Engineer: How does a nanobody grip a surface where greasy and charged side chains sit side by side? It has to cover the former without stranding the latter away from water. The target is the Veg protein from Fretibacterium.

Target sequence: MPRTLTSIKNEINSYKGRLVRCRTSKGRNRTEEREGILLDVYPKLFTVYDESISSTVSFSYAEILTREVELEVLS

Starting nanobody: QVQLVESGGGSVQAGGSLRLSCAASGVTSNLYVMGWFRQAPGKQREFVAAIFVRGGTTYYADSVKGRFTITRDNAKNTMYLQMDSLKPEDTAVYYCNAVEKNSRTLHPSYWGQGTQVTVSS

Predicted structure:
């Protein structure tokens, strides 16, 4: 079945409090990787706390749907 | 490689307090984050609180903020969860969790056997 923004948000909501890795495609075969704990789930985005910079980073469900961001659960 | 042993669960009246402990043993030098999760009957396991080993930064689920406090004793490799103002909704099996970080890859993770917390009205 194809994924939807709603189904992605529901899946992400089940990961609250878990350690995740978010790999962001930056073009030209470049990727950026962030690891941290998934904090909050909002209507259009979720947040990951990245302890290495003592800060949160936001990702949208649309970025997951388009595969601009790939999320892996680590815990 | 890492063994986790929880203790401190029990039964308490609403409004009461409990303190959970999680002792980590074995090869603990790569531990990155320790935390508490809980699972009530018929529900998915949910995050409660976490503490980062190196910096001591803490994070809490919204449902427990202001009532629960996570701490860690570095000398004993023991994590604690102080649970105050307990509600019946806090009734669950509480699991200790620890996650290693090795180079740029997080693994493995470890779980305790769980300890029952029961809060009655």
């Amino acid at each position: 079945m194809p994924r939807t923004l709603t189904s992605i948000k529901n899946e992400i909501n089940s990961y609250k409090g878990r350690l995740v890795r978010c790999r962001t495609s930056k073009g030209r075969n470049r990727t950026e990787e962030r690891e941290g704990i998934l904090l909050d789930v909002y209507p259009k985005l979720f947040t990951v706390y990245d302890e290495s910079i003592s800060s949160t980073v936001s990702f949208s469900y649309a970025e997951i749907l388009t595969r601009e961001v790939e999320l892996e659960v680590l815990s | 490689q890492v063994q986790l042993v929880e203790s401190g669960g029990g039964s308490v009246q609403a409004g009461g307090s409990l303190r959970l402990s999680c002792a980590a043993s074995g090869v603990t030098s790569n531990l990155y984050v320790m935390g508490w999760f809980r699972q009530a009957p018929g529900k998915q396991r949910e995050f409660v609180a976490a503490i980062f080993v190196r910096g001591g930064t803490t994070y809490y689920a919204d449902s427990v903020k202001g009532r629960f406090t996570i701490t860690r004793d570095n000398a004993k490799n023991t994590m604690y969860l102080q649970m105050d103002s307990l509600k019946p909704e806090d009734t669950a099996v509480y699991y200790c969790n620890a996650v290693e970080k090795n180079s740029r890859t997080l693994h493995p993770s470890y779980w305790g056997q769980g300890t029952q917390v029961t809060v009655s009205s």

Analyst: Every structure and binding effect here is a computed estimate, plausible but unmeasured. Numbering runs sequentially along each chain, with no antibody scheme. Initially, the binder's framework F37 and F47 rest on target G17, and its CDR2 residues F52 and Y59 cover target I37, L39, Y49 and E51. In CDR3, K101 forms a salt bridge with target E35. The reference is the best design so far, beginning with this one.

Engineer: What does G55R/T105H do?

Analyst: Predicted binding is about the same, so the reference stays. In CDR2, arginine hydrogen bonds to target S54, where glycine had no steady contact. In CDR3, histidine grazes target E33 and E35 as well as R21. The pose also shifts, bringing framework R45 near target R18, and that repulsion may offset any gain.

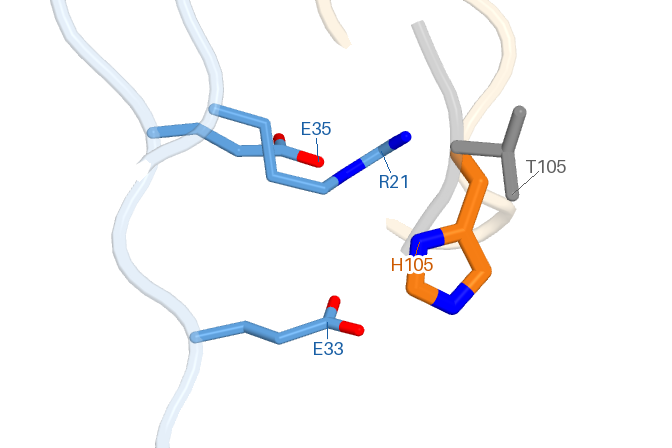
T105H beside target R21, E33 and E35, with the old side chain gray, the new one orange and target residues blue. Only one of the repeated predictions is pictured each time, with dashes for its possible hydrogen bonds; a bond that most other predictions lack is treated as absent in the text.

Engineer: And V33P/G55D?

Analyst: The pair is disfavored by the calculation and dropped. Neither binder position had a steady contact, and the variant has no reliable pose. Proline might distort CDR1, or aspartate might repel target E51, but the two can't be separated.

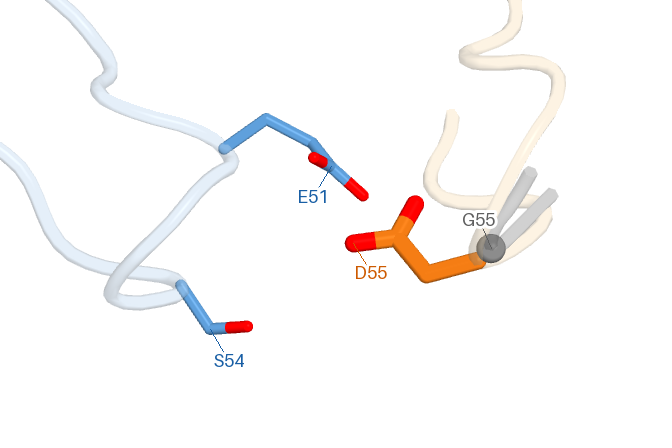
G55D laid onto the earlier pose, near target E51 and S54.

Engineer: What about G55K alone?

Analyst: Expected affinity hardly moves, and the substitution isn't kept. Lysine lies against target E51 and hydrogen bonds to S54. Such exposed polar contacts may be worth little more than the water they replace.

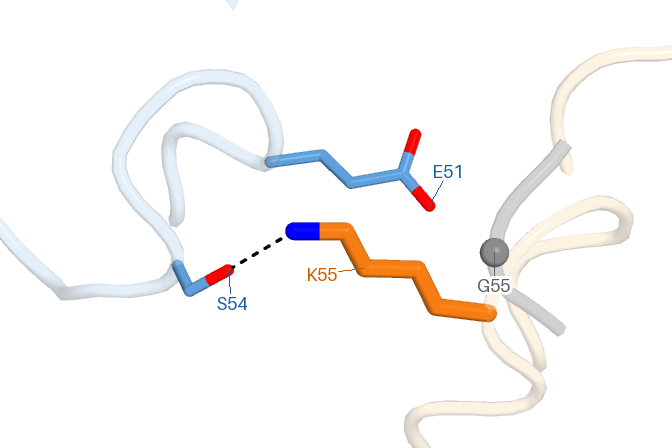
G55K with target E51 and S54.

Engineer: How does V33L fare?

Analyst: The calculation is indifferent, so valine stays. Leucine reaches from CDR1 to target I37, and the pose shifts so that binder V99 meets target S75, with no evident net benefit.

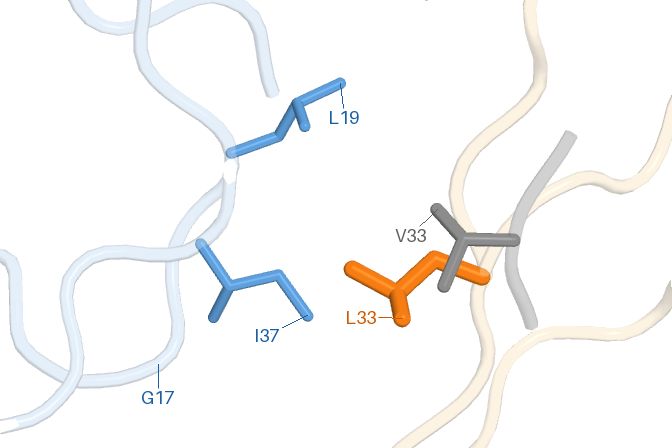
V33L with target G17, L19 and I37.

Engineer: What happens with Y32K?

Analyst: It is predicted to impair binding and is discarded. This CDR1 tyrosine only brushed target L19 and E51, yet with lysine the model finds no dependable pose. Perhaps the ring supports the loop, or a charge sits badly beside L19.

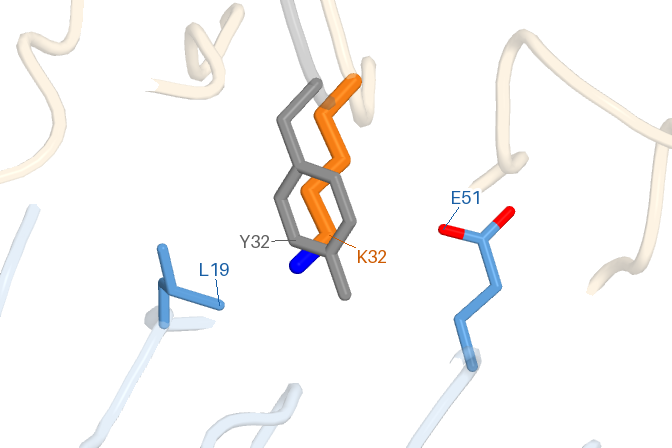
Y32K with target L19 and E51.

Engineer: And Y59I?

Analyst: The modelled interface improves, making this the reference. Tyrosine rested on target L39 alone, whereas isoleucine fits against I37, L39 and Y49. A compact, branched hydrocarbon seems to nestle into this hydrophobic patch better than a long, flat ring.

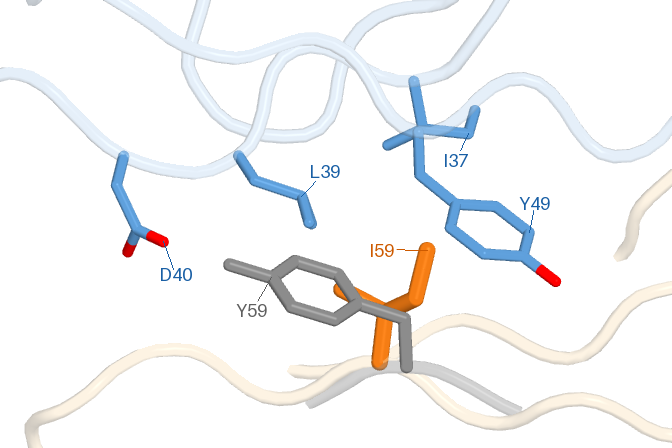
Y59I with target I37, L39, D40 and Y49.

Engineer: What does T57S/T105S do?

Analyst: It is expected to enhance affinity, and both substitutions carry forward. Each removes a methyl group. In CDR2, position 57 goes from resting on target Y49 to skimming Y49 and E51. Position 105 still grazes target R21 but leaves E72 and L74. Lighter contacts don't explain the gain, and neither serine can be credited separately.

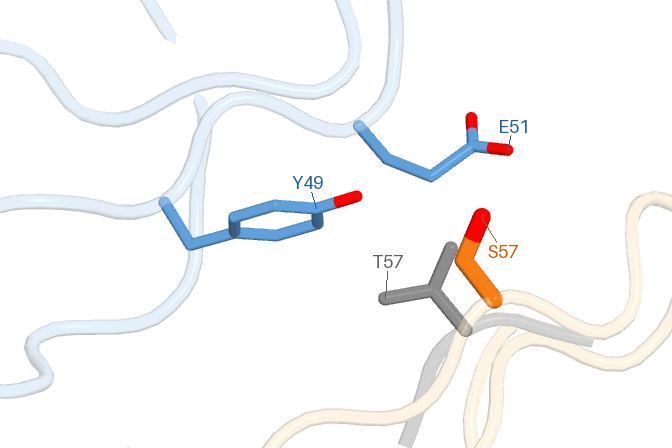
T57S with target Y49 and E51.

Engineer: What about I59V?

Analyst: Valine is predicted to bind better and joins the reference. It touches the same target I37, L39 and Y49, while in CDR3, H107 gains a backbone-to-backbone hydrogen bond with target L74. The shorter side chain may let the whole binder settle more favorably.

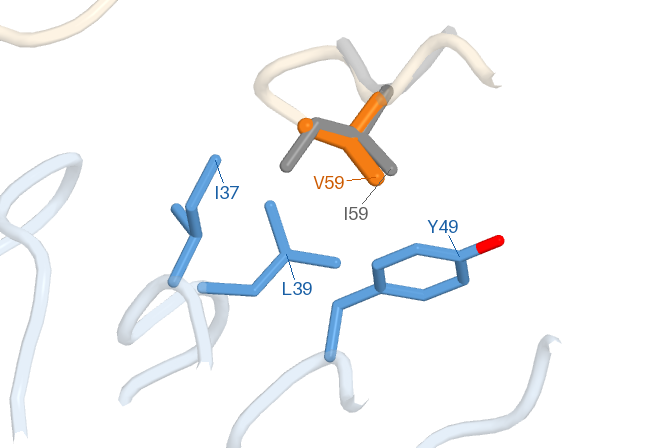
I59V with target I37, L39 and Y49.

Engineer: How does S57L/L106P fare?

Analyst: The modelled interface deteriorates sharply, so neither is kept. Serine had settled against target Y49, but leucine only skims Y49, E51 and S54. Proline in CDR3 grazes target L74 as leucine did. Although binder S105 gains a hydrogen bond to target E72, V59 loses target I37 and H107 loses target L19. Extra bulk or a stiffened loop could be disturbing the hydrophobic packing.

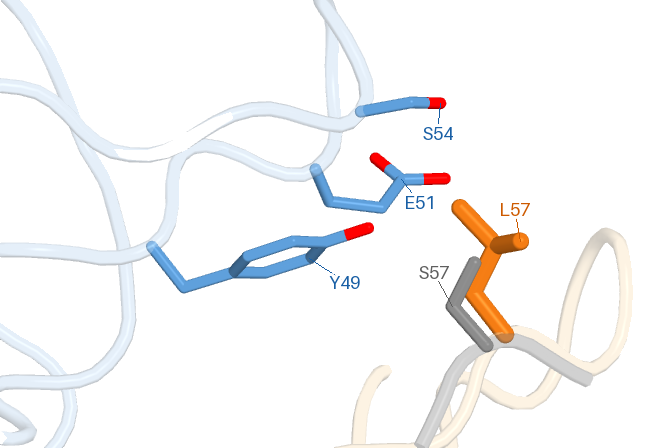
S57L with target Y49, E51 and S54.

Engineer: And G55K/H107M?

Analyst: This pair is favored by the calculation and becomes the reference. Where glycine grazed target E51, lysine lies along it and hydrogen bonds to its backbone. Methionine keeps histidine's contact with target L74, though not the backbone bond or the contact with L19, which binder V99 now covers. Lysine alone was neutral earlier, hinting that flexible, nonpolar methionine matters, but that was in a different background.

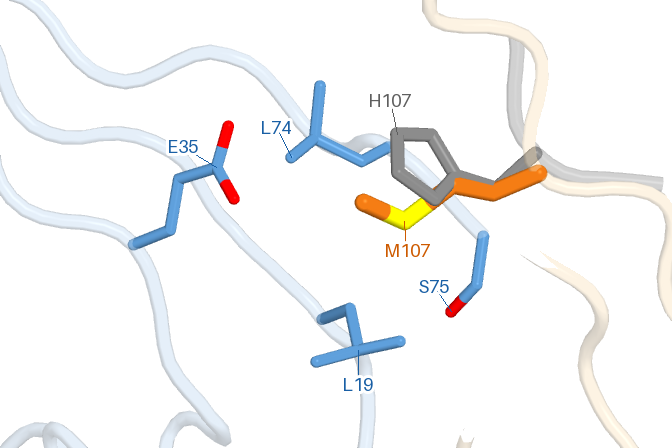
H107M with target L19, E35, L74 and S75.

Engineer: What happens with Y32G/V59K?

Analyst: It is predicted to bind far worse and is dropped. Tyrosine had been covering target L19, and valine the I37, L39 and Y49 patch; now no credible pose emerges. Removing a ring or putting a charge on a greasy patch could each be enough.

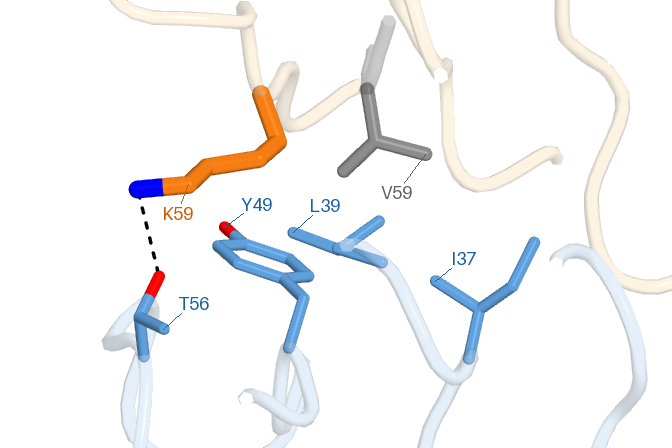
V59K with target I37, L39, Y49 and T56.

Engineer: What about S109N?

Analyst: Predicted affinity is essentially level, and the reference stands. Asparagine reaches from CDR3 to target S75, where serine had no steady contact. Binder Y32 gains a hydrogen bond to target E35 and S57 meets target E51, but F47 loses target K16. These changes may simply cancel.

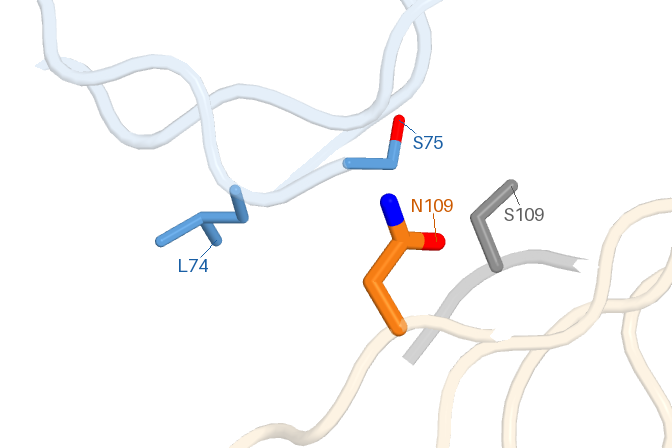
S109N with target L74 and S75.

Engineer: And V99W?

Analyst: Tryptophan is expected to reduce affinity, so valine remains. Both touch target L19 and S75 from CDR3, so the contacts don't explain the loss. The large ring may be awkward to accommodate.

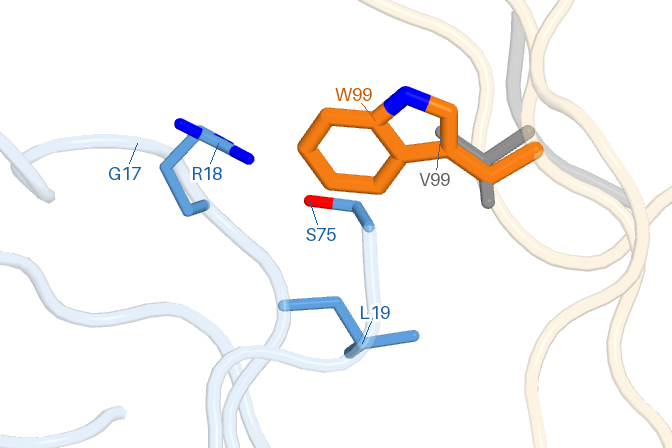
V99W with target G17, R18, L19 and S75.

Engineer: How does V33F fare?

Analyst: It is strongly disfavored by the calculation and set aside. Phenylalanine presses on target L19 and I37, which valine only brushed. Other contacts appear, including binder F52 on target L19, but F47 loses target K16 and S57 loses target Y49. Since leucine was tolerated earlier, the rigid ring may be wedging the interface out of position.

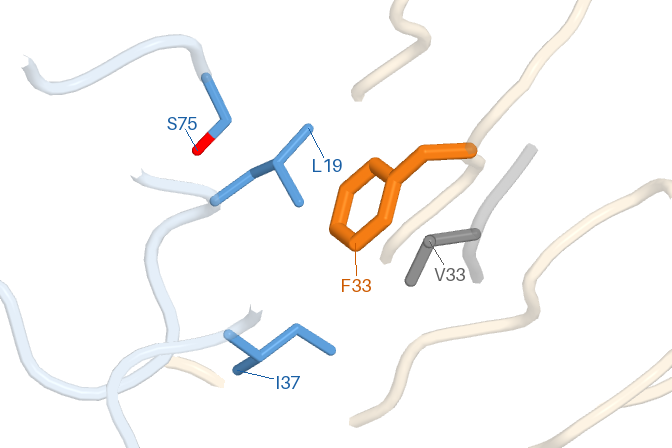
V33F with target L19, I37 and S75.

Engineer: What does F52Y/V59Y do?

Analyst: It is predicted to impair binding severely, and the reference holds. Y52 keeps phenylalanine's contacts with target I37, Y49 and E51 and adds backbone hydrogen bonds to I37 and Y49. Y59 hydrogen bonds to target Y49 but gives up I37, and binder S57 loses target Y49. The new bonds apparently can't compensate for poorer packing. Earlier trials cast suspicion on the ring at 59.

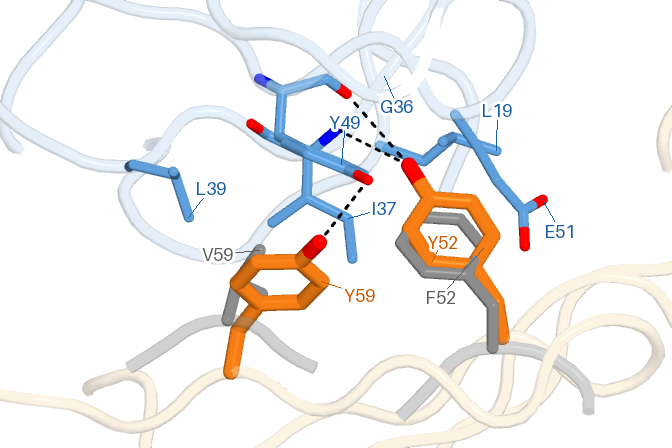
F52Y/V59Y with target L19, G36, I37, L39, Y49 and E51.

Engineer: And T28I/F52Y?

Analyst: This is predicted to improve binding, and both substitutions enter the reference. Position 28 in CDR1 has no steady target contact before or after. Y52 covers target I37, Y49 and E51 as phenylalanine did, while binder Y32 and S57 gain hydrogen bonds to target E35 and E51, respectively. Neither substitution is isolated, but tyrosine at 52 is acceptable here, which points further to V59Y in the previous trial.

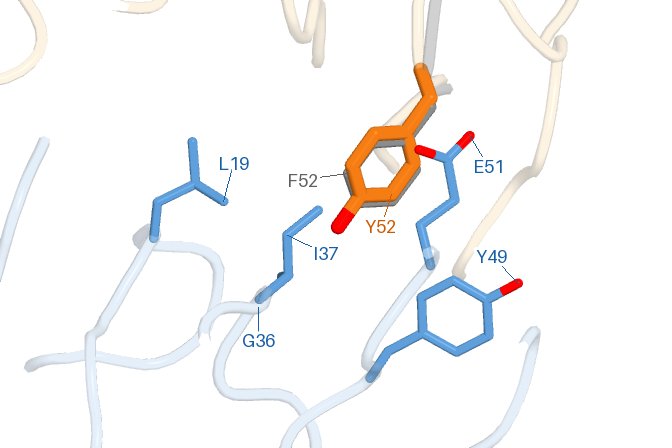
F52Y with target L19, G36, I37, Y49 and E51.

Engineer: Which design comes out best overall?

Analyst: That one, carrying T28I/F52Y/G55K/T57S/Y59V/T105S/H107M. It is predicted to bind far better than the start, with a confidently modelled interface.

Final nanobody: QVQLVESGGGSVQAGGSLRLSCAASGVISNLYVMGWFRQAPGKQREFVAAIYVRKGSTVYADSVKGRFTITRDNAKNTMYLQMDSLKPEDTAVYYCNAVEKNSRSLMPSYWGQGTQVTVSS

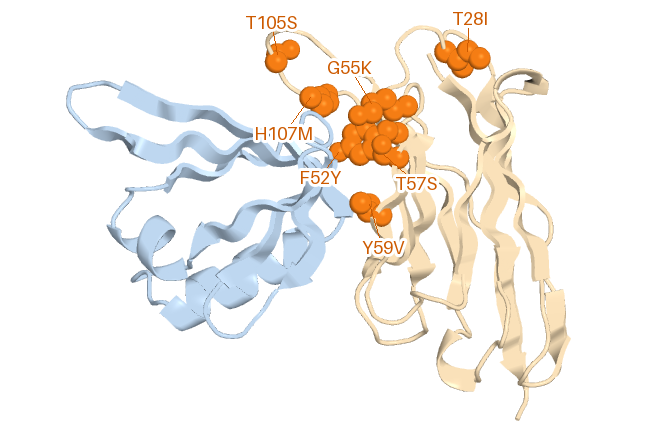
The final complex, with the target pale blue, the binder pale orange and side chains that differ from the start as orange spheres.

Engineer: So what does this target want from a binder?

Analyst: The predictions favor closely fitted hydrophobic cover with polar partners around it. Target I37 and Y49 take an aromatic ring at binder 52 and a small branched residue at 59, where valine beats isoleucine and isoleucine beats tyrosine. Target L19 is covered by the binder's Y32, V33, V99 and M107. The binder's L106 and M107 rest on target L74, with the backbone bond from 107 present again in the final model, and framework F37 and F47 lie over target G17.

Among the target's acids, E35 pairs with binder K101 and Y32, while E51 meets the small, polar S57 and the long K55. Binder D62 remains near target D40, a possible repulsion that no trial addresses.

The calculations disfavor large rings at binder 33, 59 and 99, and lysine in place of Y32. Proline at 33 or 106, aspartate at 55, leucine at 57, glycine at 32 and lysine at 59 are suspect, though each appears only in a pair. Added contacts or hydrogen bonds alone don't ensure better predicted binding, especially when existing packing is lost.